# Reading a nanobody interface on ribosomal protein uL29

The starting design is a 126-residue nanobody, modelled with all three of its binding loops (CDRs) against a mostly helical surface. Its target is large ribosomal subunit protein uL29 from Wolbachia sp. subsp. Drosophila simulans. Every structure and binding effect described here is a computational prediction, not a measurement.

Target sequence: MDIADIESRSSQELHEILVNLRKEFVNLVFQKKLGQCNNISRFSLIRKSIARILTTLNKRRREEKNA

Starting design: QVQLVESGGGLVQPGGSLRLSCAASGSRFSVKGWGWYRQAPGKQRELVAHISILGSTDYADSVKGRFTISRDNAKNTVYLQMNSLKPEDTAVYYCNEADVFGTRISAAEVPPNPSWGQGTQVTVSS

The two are predicted to dock like this:
Amino acid sequence: MDIADIESRSSQELHEILVNLRKEFVNLVFQKKLGQCNNISRFSLIRKSIARILTTLNKRRREEKNA
Amino acid sequence: QVQLVESGGGLVQPGGSLRLSCAASGSRFSVKGWGWYRQAPGKQRELVAHISILGSTDYADSVKGRFTISRDNAKNTVYLQMNSLKPEDTAVYYCNEADVFGTRISAAEVPPNPSWGQGTQVTVSS
Repeated sequence: MDIADIESRSSQELHEILVNLRKEFVNLVFQKKLGQCNNISRFSLIRKSIARILTTLNKRRREEKNA
Repeated sequence: QVQLVESGGGLVQPGGSLRLSCAASGSRFSVKGWGWYRQAPGKQRELVAHISILGSTDYADSVKGRFTISRDNAKNTVYLQMNSLKPEDTAVYYCNEADVFGTRISAAEVPPNPSWGQGTQVTVSS
């Protein structure tokens, strides 16, 4: 997900996306251990998206605390 | 409540093509993965195609290379392009939310959402 997409979403939506991305990441780790995953770019896309979502949620939490 | 409306099914000859559509209302469509399921007479419903939140796709071995799942988040719609259809593809096709783990997509998958649409009948017969 790009930053513009993430910033357009509510924190509740971002939490739901985060739950679902973590499930997908765990699944890909198991596939890789079983020799069934050939798409390394899928790992990178998920990791980057999770990191961006967490950064945005932390930024929003800090802004609420300072308001 | 999620409402799911499948369409685009029909009667086709072997080797033919169909494009299915699924309109999902009342859901947070874009925050979920989606799948196409099918149920042949006397068989359990099975997940045959999955698309993730990020657009990554997975398929059951029986349809890989012939079926293509896609999504349009702006229209809350999931599509299934079915090419090179076989009599074994005859079933009622359903869409739903889908969580997918591993390459066992063809196993009996239960969606997180318990509600189903009416489905769309696909019949492949000479």

Numbering runs sequentially along each chain, with no antibody scheme. In CDR1, Arg28 forms a salt bridge with target Glu16, Ser30 hydrogen bonds to target Arg9, and Val31 rests against target Glu13, Glu16 and Ile17. In CDR2, Ile53 and Leu54 cover a largely hydrophobic patch, while Ser56 and Asp58 meet target Arg42. CDR3 runs past target Lys23, Asn27, Gln31 and Gln36.

Each candidate makes one or more substitutions in the working design, the best binder so far, and is compared with it.

## Candidate 1: phenylalanine 101 to glycine

Does changing phenylalanine 101 to glycine improve binding?

Result: No, predicted binding stays about the same, and the working design stands. In CDR3, Phe101 lies against target Lys23 and Asn27, whereas glycine only grazes target Gln31. Meanwhile, binder Leu54 gains contact with target Ser49, and binder Val100 with target Asn27. These gains may offset the missing ring.

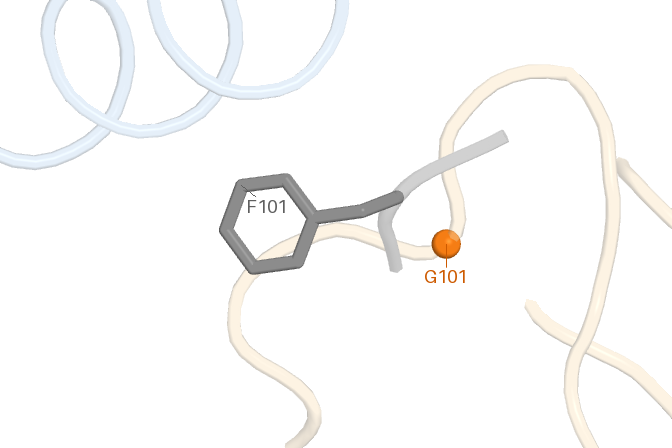
Phenylalanine 101 to glycine, with the old binder overlaid on the new pose, the old side chain gray and the new residue orange; target residues, blue in close-ups, are too distant to appear. In every panel, a dashed line is a polar contact in that particular model; a bond that most other predictions lack is treated as absent in the text.

## Candidate 2: valine 31 to threonine

Is changing valine 31 to threonine bad news for binding?

Result: No, the prediction is good news, and Thr31 enters the working design. This CDR1 residue keeps valine's contacts with target Glu13, Glu16 and Ile17 and its backbone hydrogen bond to target Asn20. It also adds a hydrogen bond to Glu16. Threonine resembles valine with a hydroxyl replacing one methyl, which probably suits these acidic neighbours.

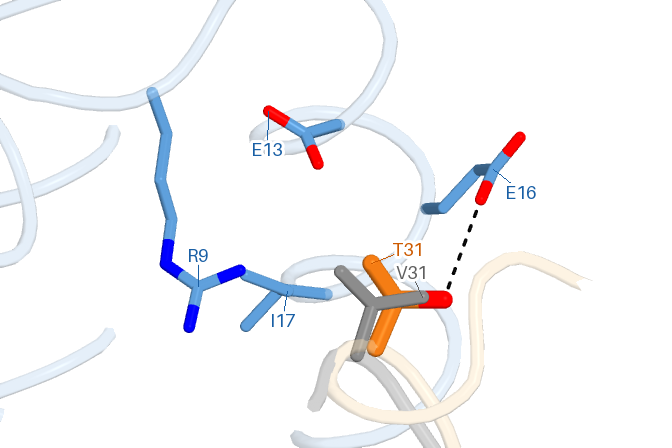
Valine 31 to threonine, with target Arg9, Glu13, Glu16 and Ile17.

## Candidate 3: valine 100 to proline

Would changing valine 100 to proline give a stronger or weaker binder?

Result: Weaker, by prediction, so valine stays. In CDR3, Val100 only brushes target Asn27, while proline settles against target Asn20 and Glu24. However, the pose shifts, and target Gln31 loses both its hydrogen bond to the backbone of binder Gly102 and its contact with binder Thr103. Proline restricts the backbone, and in this version of the loop that may cost more than it gains.

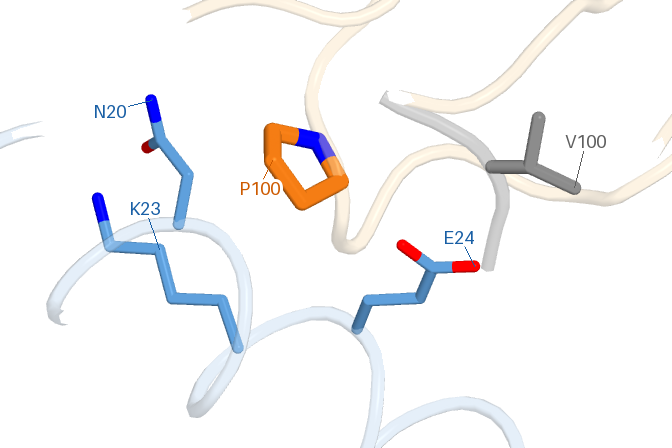
Valine 100 to proline, with the old binder overlaid on the new pose and target Asn20, Lys23 and Glu24.

## Candidate 4: leucine 54 to isoleucine

Does changing leucine 54 to isoleucine help the binder hold the target?

Result: No, predicted binding is far worse, and leucine stays. Leu54 in CDR2 nestles among target Met1, Leu21, Leu45 and Ile46. With isoleucine, no reliable bound arrangement emerges. The two side chains are isomers, but isoleucine branches nearer the backbone, suggesting that shape matters here as well as hydrophobicity.

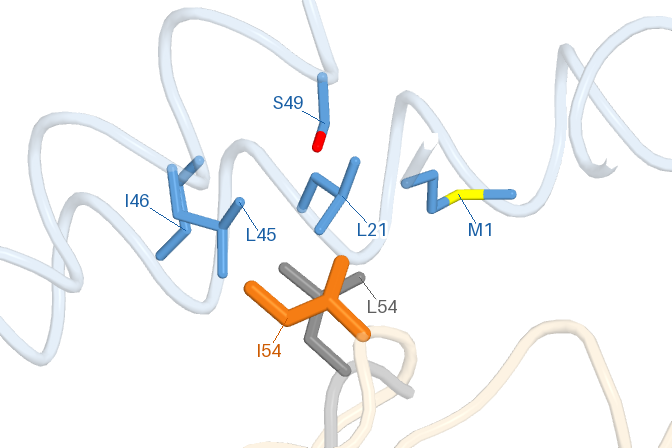
Leucine 54 to isoleucine, with target Met1, Leu21, Leu45, Ile46 and Ser49.

## Candidate 5: valine 100 to serine

Would changing valine 100 to serine harm binding?

Result: It is predicted neither to harm nor to help, so valine remains. Serine makes fuller contact with target Asn27 than valine does. Further along CDR3, Gly102 loses its backbone hydrogen bond to target Gln31, and Thr103 leaves target Gln36. A small polar residue seems acceptable on this polar surface, with gains and losses perhaps cancelling.

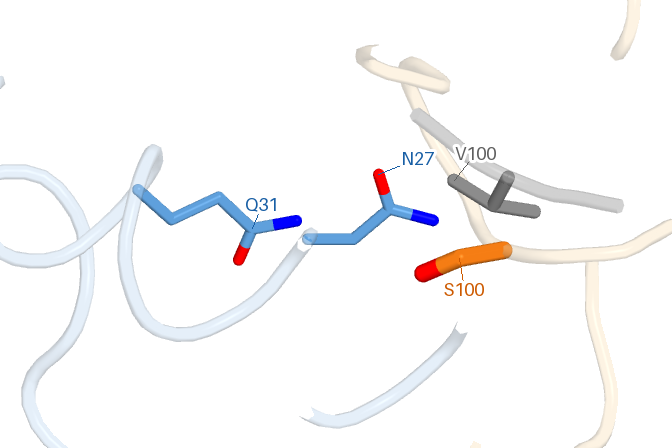
Valine 100 to serine, with target Asn27 and Gln31.

## Candidate 6: arginine 28 to tyrosine

If arginine 28 becomes tyrosine, is the binder stronger or weaker?

Result: Weaker in the prediction, so arginine is retained. Arg28 in CDR1 lies against target Glu16 and pairs with its charge. Tyrosine instead leans on target Glu13, and binder Lys32 takes up a salt bridge with Glu16. That replacement apparently falls short, suggesting that this acidic stretch prefers a positive side chain at position 28.

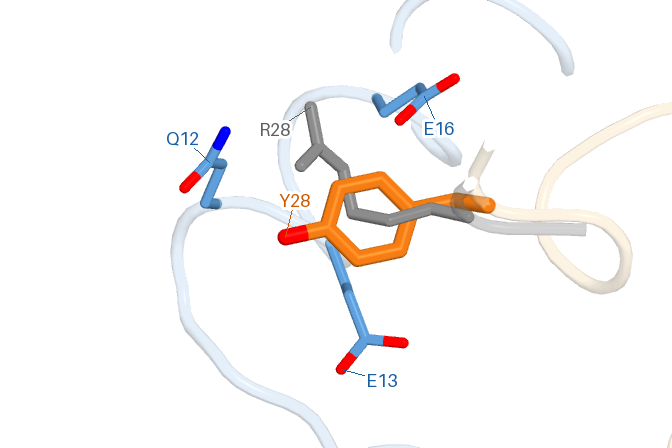
Arginine 28 to tyrosine, with target Gln12, Glu13 and Glu16.

## Candidate 7: glycine 102 to tyrosine

Does changing glycine 102 to tyrosine make binding better?

Result: No, computed binding is about the same, and glycine stays. Gly102 in CDR3 hydrogen bonds through its backbone to target Asn27 and Gln31, while tyrosine finds no consistent partner. The contacts do not explain why losing these bonds costs so little.

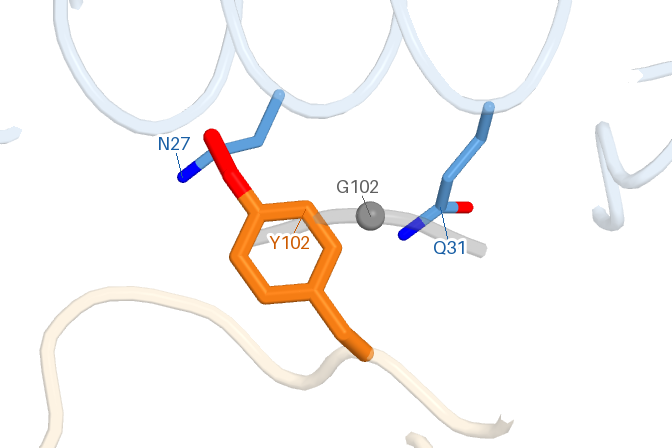
Glycine 102 to tyrosine, with the old binder overlaid on the new pose and target Asn27 and Gln31.

## Candidate 8: leucine 54 to valine

Is changing leucine 54 to valine bad news for the binder?

Result: Yes, very bad news for predicted binding, and Leu54 is kept. Leucine's fit among target Met1, Leu21, Leu45 and Ile46 gives way to a complex that cannot be modelled with confidence. Valine is shorter and, like isoleucine, branches at its first side-chain carbon. Both results suggest that the patch needs leucine's more distant fork.

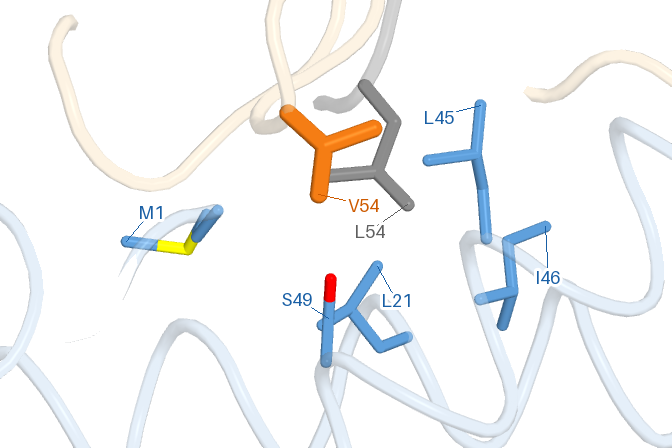
Leucine 54 to valine, with target Met1, Leu21, Leu45, Ile46 and Ser49.

## Candidate 9: serine 56 to tyrosine

Would you expect a stronger or weaker binder from changing serine 56 to tyrosine?

Result: Stronger, as modelled, and Tyr56 joins the working design. Ser56 in CDR2 touches and hydrogen bonds to target Arg42. Tyrosine gives up that bond but lies against both Arg42 and target Leu45, while binder Thr103 loses contact with target Gln36. An aromatic ring can cover arginine's flat group and a neighbouring hydrocarbon side chain, which plausibly outweighs the losses.

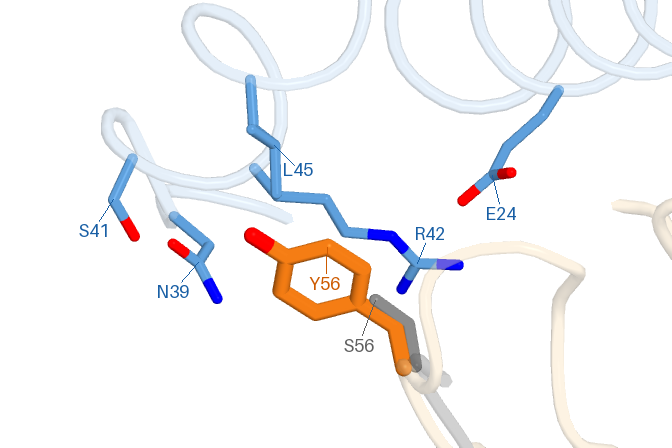
Serine 56 to tyrosine, with target Glu24, Asn39, Ser41, Arg42 and Leu45.

## Candidate 10: glycine 33 to proline, valine 100 to proline, phenylalanine 101 to glycine

Do glycine 33 to proline, valine 100 to proline and phenylalanine 101 to glycine together improve binding?

Result: Yes, predicted binding goes up, and all three are carried forward. In CDR1, Pro33 lightly touches target Asn20, where glycine had no lasting contact. In CDR3, Pro100 sits against target Asn20, Lys23 and Glu24, the last two of which valine only skimmed. Gly101 grazes target Asn27 and Gln31, without Phe101's backbone hydrogen bond to Asn27. Binder Asp99 loses its salt bridge with target Lys23.

Alone, in earlier working designs, Pro100 was unfavourable and Gly101 neutral. A flexible glycine may help accommodate the neighbouring proline, but Pro33 and the now-present Tyr56 could also matter, so no single substitution earns the credit.

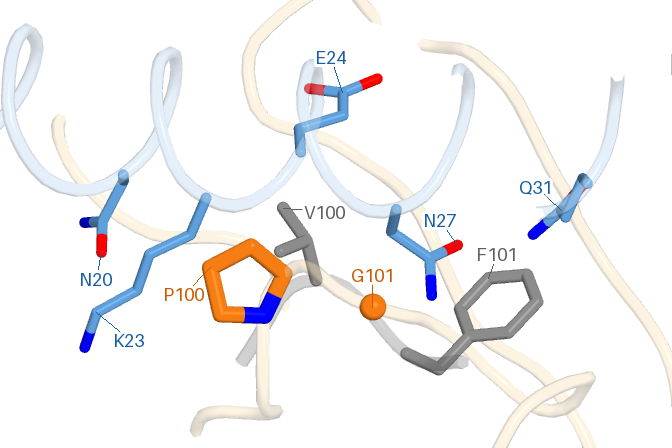
Valine 100 to proline and phenylalanine 101 to glycine, with target Asn20, Lys23, Glu24, Asn27 and Gln31.

## Candidate 11: isoleucine 53 to serine

Does changing isoleucine 53 to serine set binding back?

Result: Yes, the predicted setback is large, and isoleucine stays. Ile53 in CDR2 presses against target Asn20 and Leu21, which serine scarcely reaches. Binder Leu54 also loses contact with target Leu45. A small polar side chain probably leaves the hydrophobic patch underfilled and its neighbour less supported.

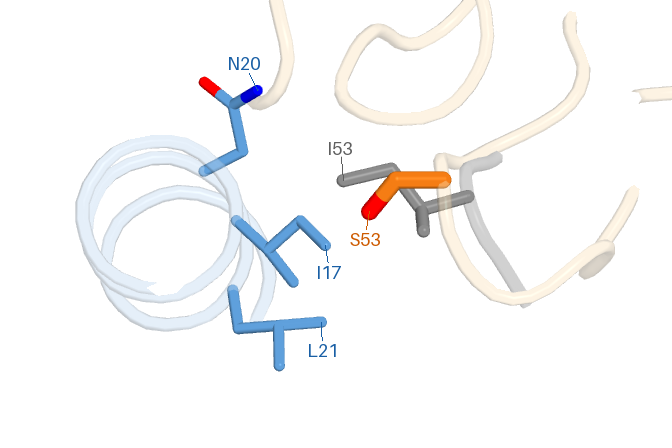
Isoleucine 53 to serine, with target Ile17, Asn20 and Leu21.

## Candidate 12: aspartate 99 to glutamate

If aspartate 99 becomes glutamate, is the binder stronger or weaker?

Result: Stronger by prediction, and Glu99 is adopted. Asp99 now has no stable target contact, and the longer glutamate just reaches target Lys23. Beside it in CDR3, Pro100 and Gly101 gain backbone hydrogen bonds to target Asn27 and Gln31, respectively. The benefit may come from a better seated loop more than from the faint contact with lysine.

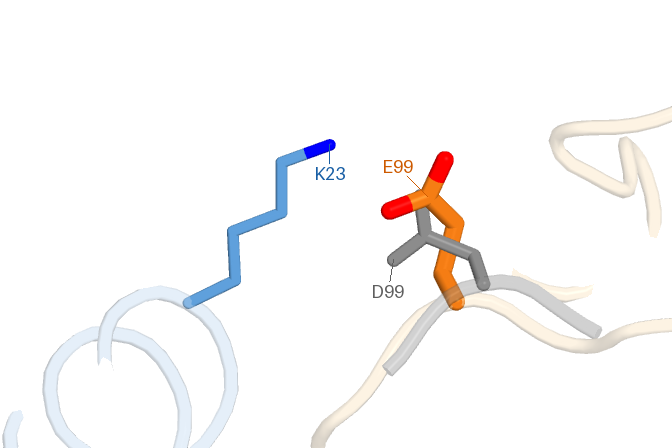
Aspartate 99 to glutamate, with target Lys23.

## Candidate 13: isoleucine 105 to alanine

Does changing isoleucine 105 to alanine strengthen binding?

Result: No, modelled binding is about the same, and isoleucine remains. Neither side chain consistently touches the target from this CDR3 position, so the extra hydrophobic bulk appears to contribute little.

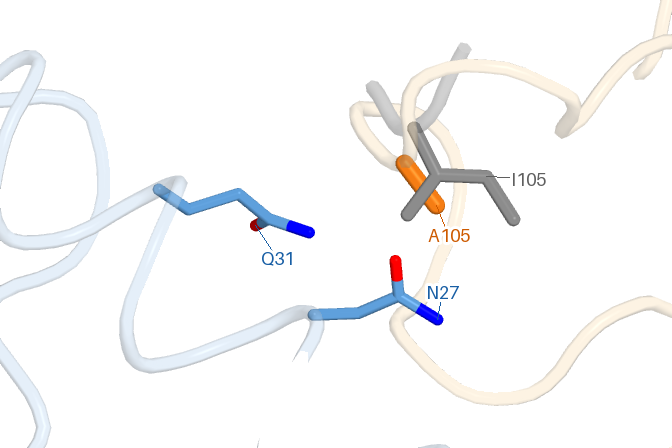
Isoleucine 105 to alanine, with target Asn27 and Gln31.

## Candidate 14: glutamate 109 to arginine

Is changing glutamate 109 to arginine bad news for binding?

Result: The prediction is neither good nor bad, and glutamate stays. This CDR3 position has no regular target partner before or after, which probably explains why even a charge reversal is tolerated.

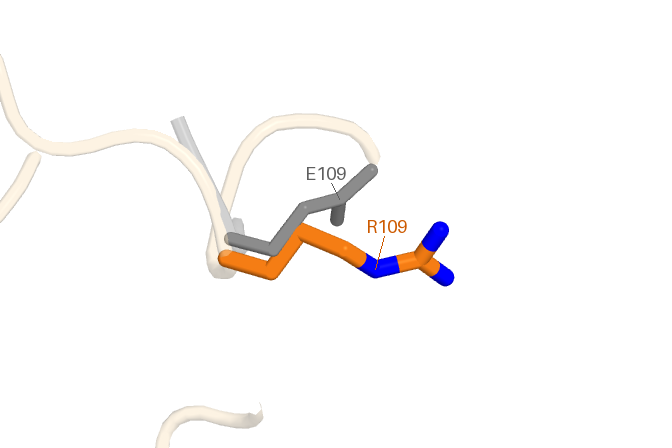
Glutamate 109 to arginine, with no target residue near enough to draw.

## Candidate 15: arginine 104 to leucine

Would changing arginine 104 to leucine make a stronger or weaker binder?

Result: Neither; predicted binding is comparable, and arginine is kept. Arg104 in CDR3 rests against target Gln36, while leucine makes no lasting contact. This touch on a target loop seems dispensable.

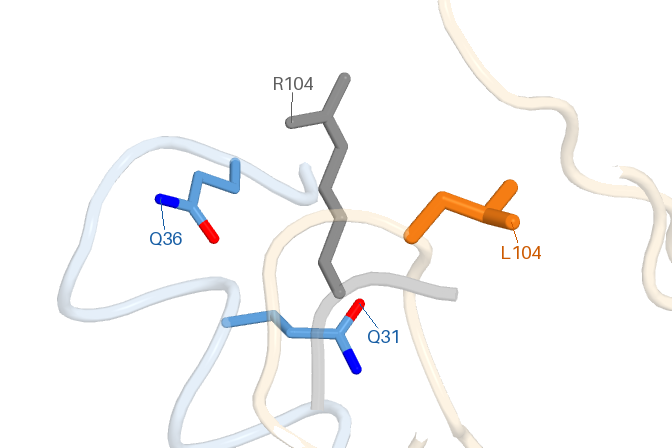
Arginine 104 to leucine, with target Gln31 and Gln36.

## Candidate 16: isoleucine 53 to leucine

Does changing isoleucine 53 to leucine improve the hold on the target?

Result: No, predicted binding stays about the same, so isoleucine remains. In this comparison, isoleucine contacts target Asn20, while leucine favours target Leu21. Together with the serine result, this suggests that position 53 needs hydrophobic bulk but is less particular about branching than position 54.

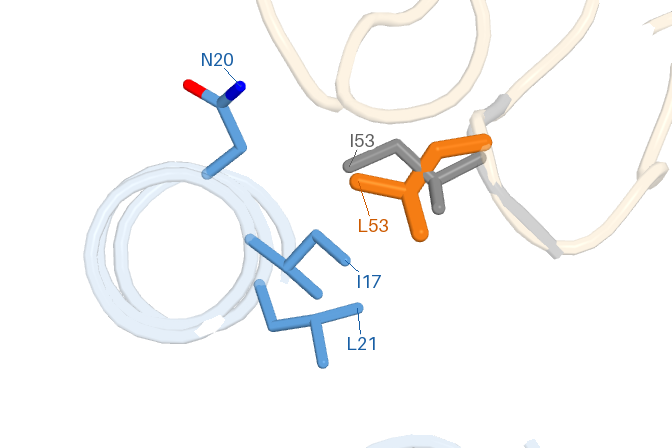
Isoleucine 53 to leucine, with target Ile17, Asn20 and Leu21.

## The final design

The best design overall is candidate 12, which carries Thr31, Pro33, Tyr56, Glu99, Pro100 and Gly101. Its interface is modelled with confidence, and it is predicted to bind far better than the starting design.

Final sequence: QVQLVESGGGLVQPGGSLRLSCAASGSRFSTKPWGWYRQAPGKQRELVAHISILGYTDYADSVKGRFTISRDNAKNTVYLQMNSLKPEDTAVYYCNEAEPGGTRISAAEVPPNPSWGQGTQVTVSS

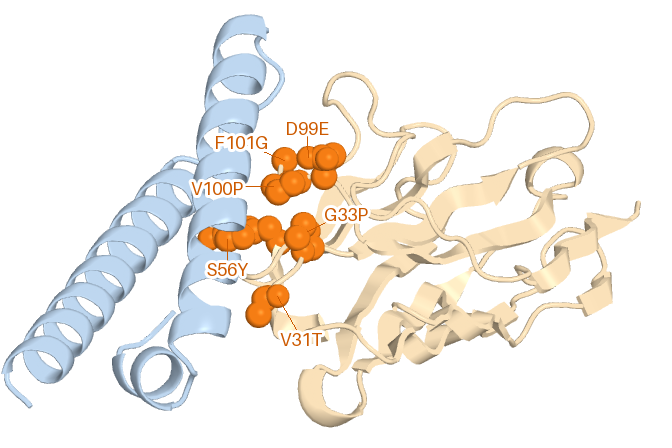
The whole final complex, with the target pale blue, the binder pale orange and the side chains that differ from the start as orange spheres.

## What this target wants from a binder

The predictions favor a hydrophobic anchor in CDR2: leucine at 54 among target Met1, Leu21, Leu45 and Ile46, with isoleucine or leucine at 53. Tyrosine at 56 extends this cover across target Arg42 and Leu45.

In CDR1, they favor arginine at 28 and threonine at 31, offering a positive charge and a hydroxyl to target Glu16. Binder Ser30 keeps its hydrogen bond to target Arg9, though its importance is untested.

In CDR3, they favor Glu99, Pro100 and Gly101, alongside Pro33 in CDR1. This combination lays the loop against target Asn20, Lys23 and Glu24, with backbone hydrogen bonds to target Asn27 and Gln31. The substitutions tried at binder positions 102, 104, 105 and 109 make little predicted difference.

The predictions argue against isoleucine or valine at 54, serine at 53, tyrosine in place of Arg28, and proline at 100 without its accompanying substitutions.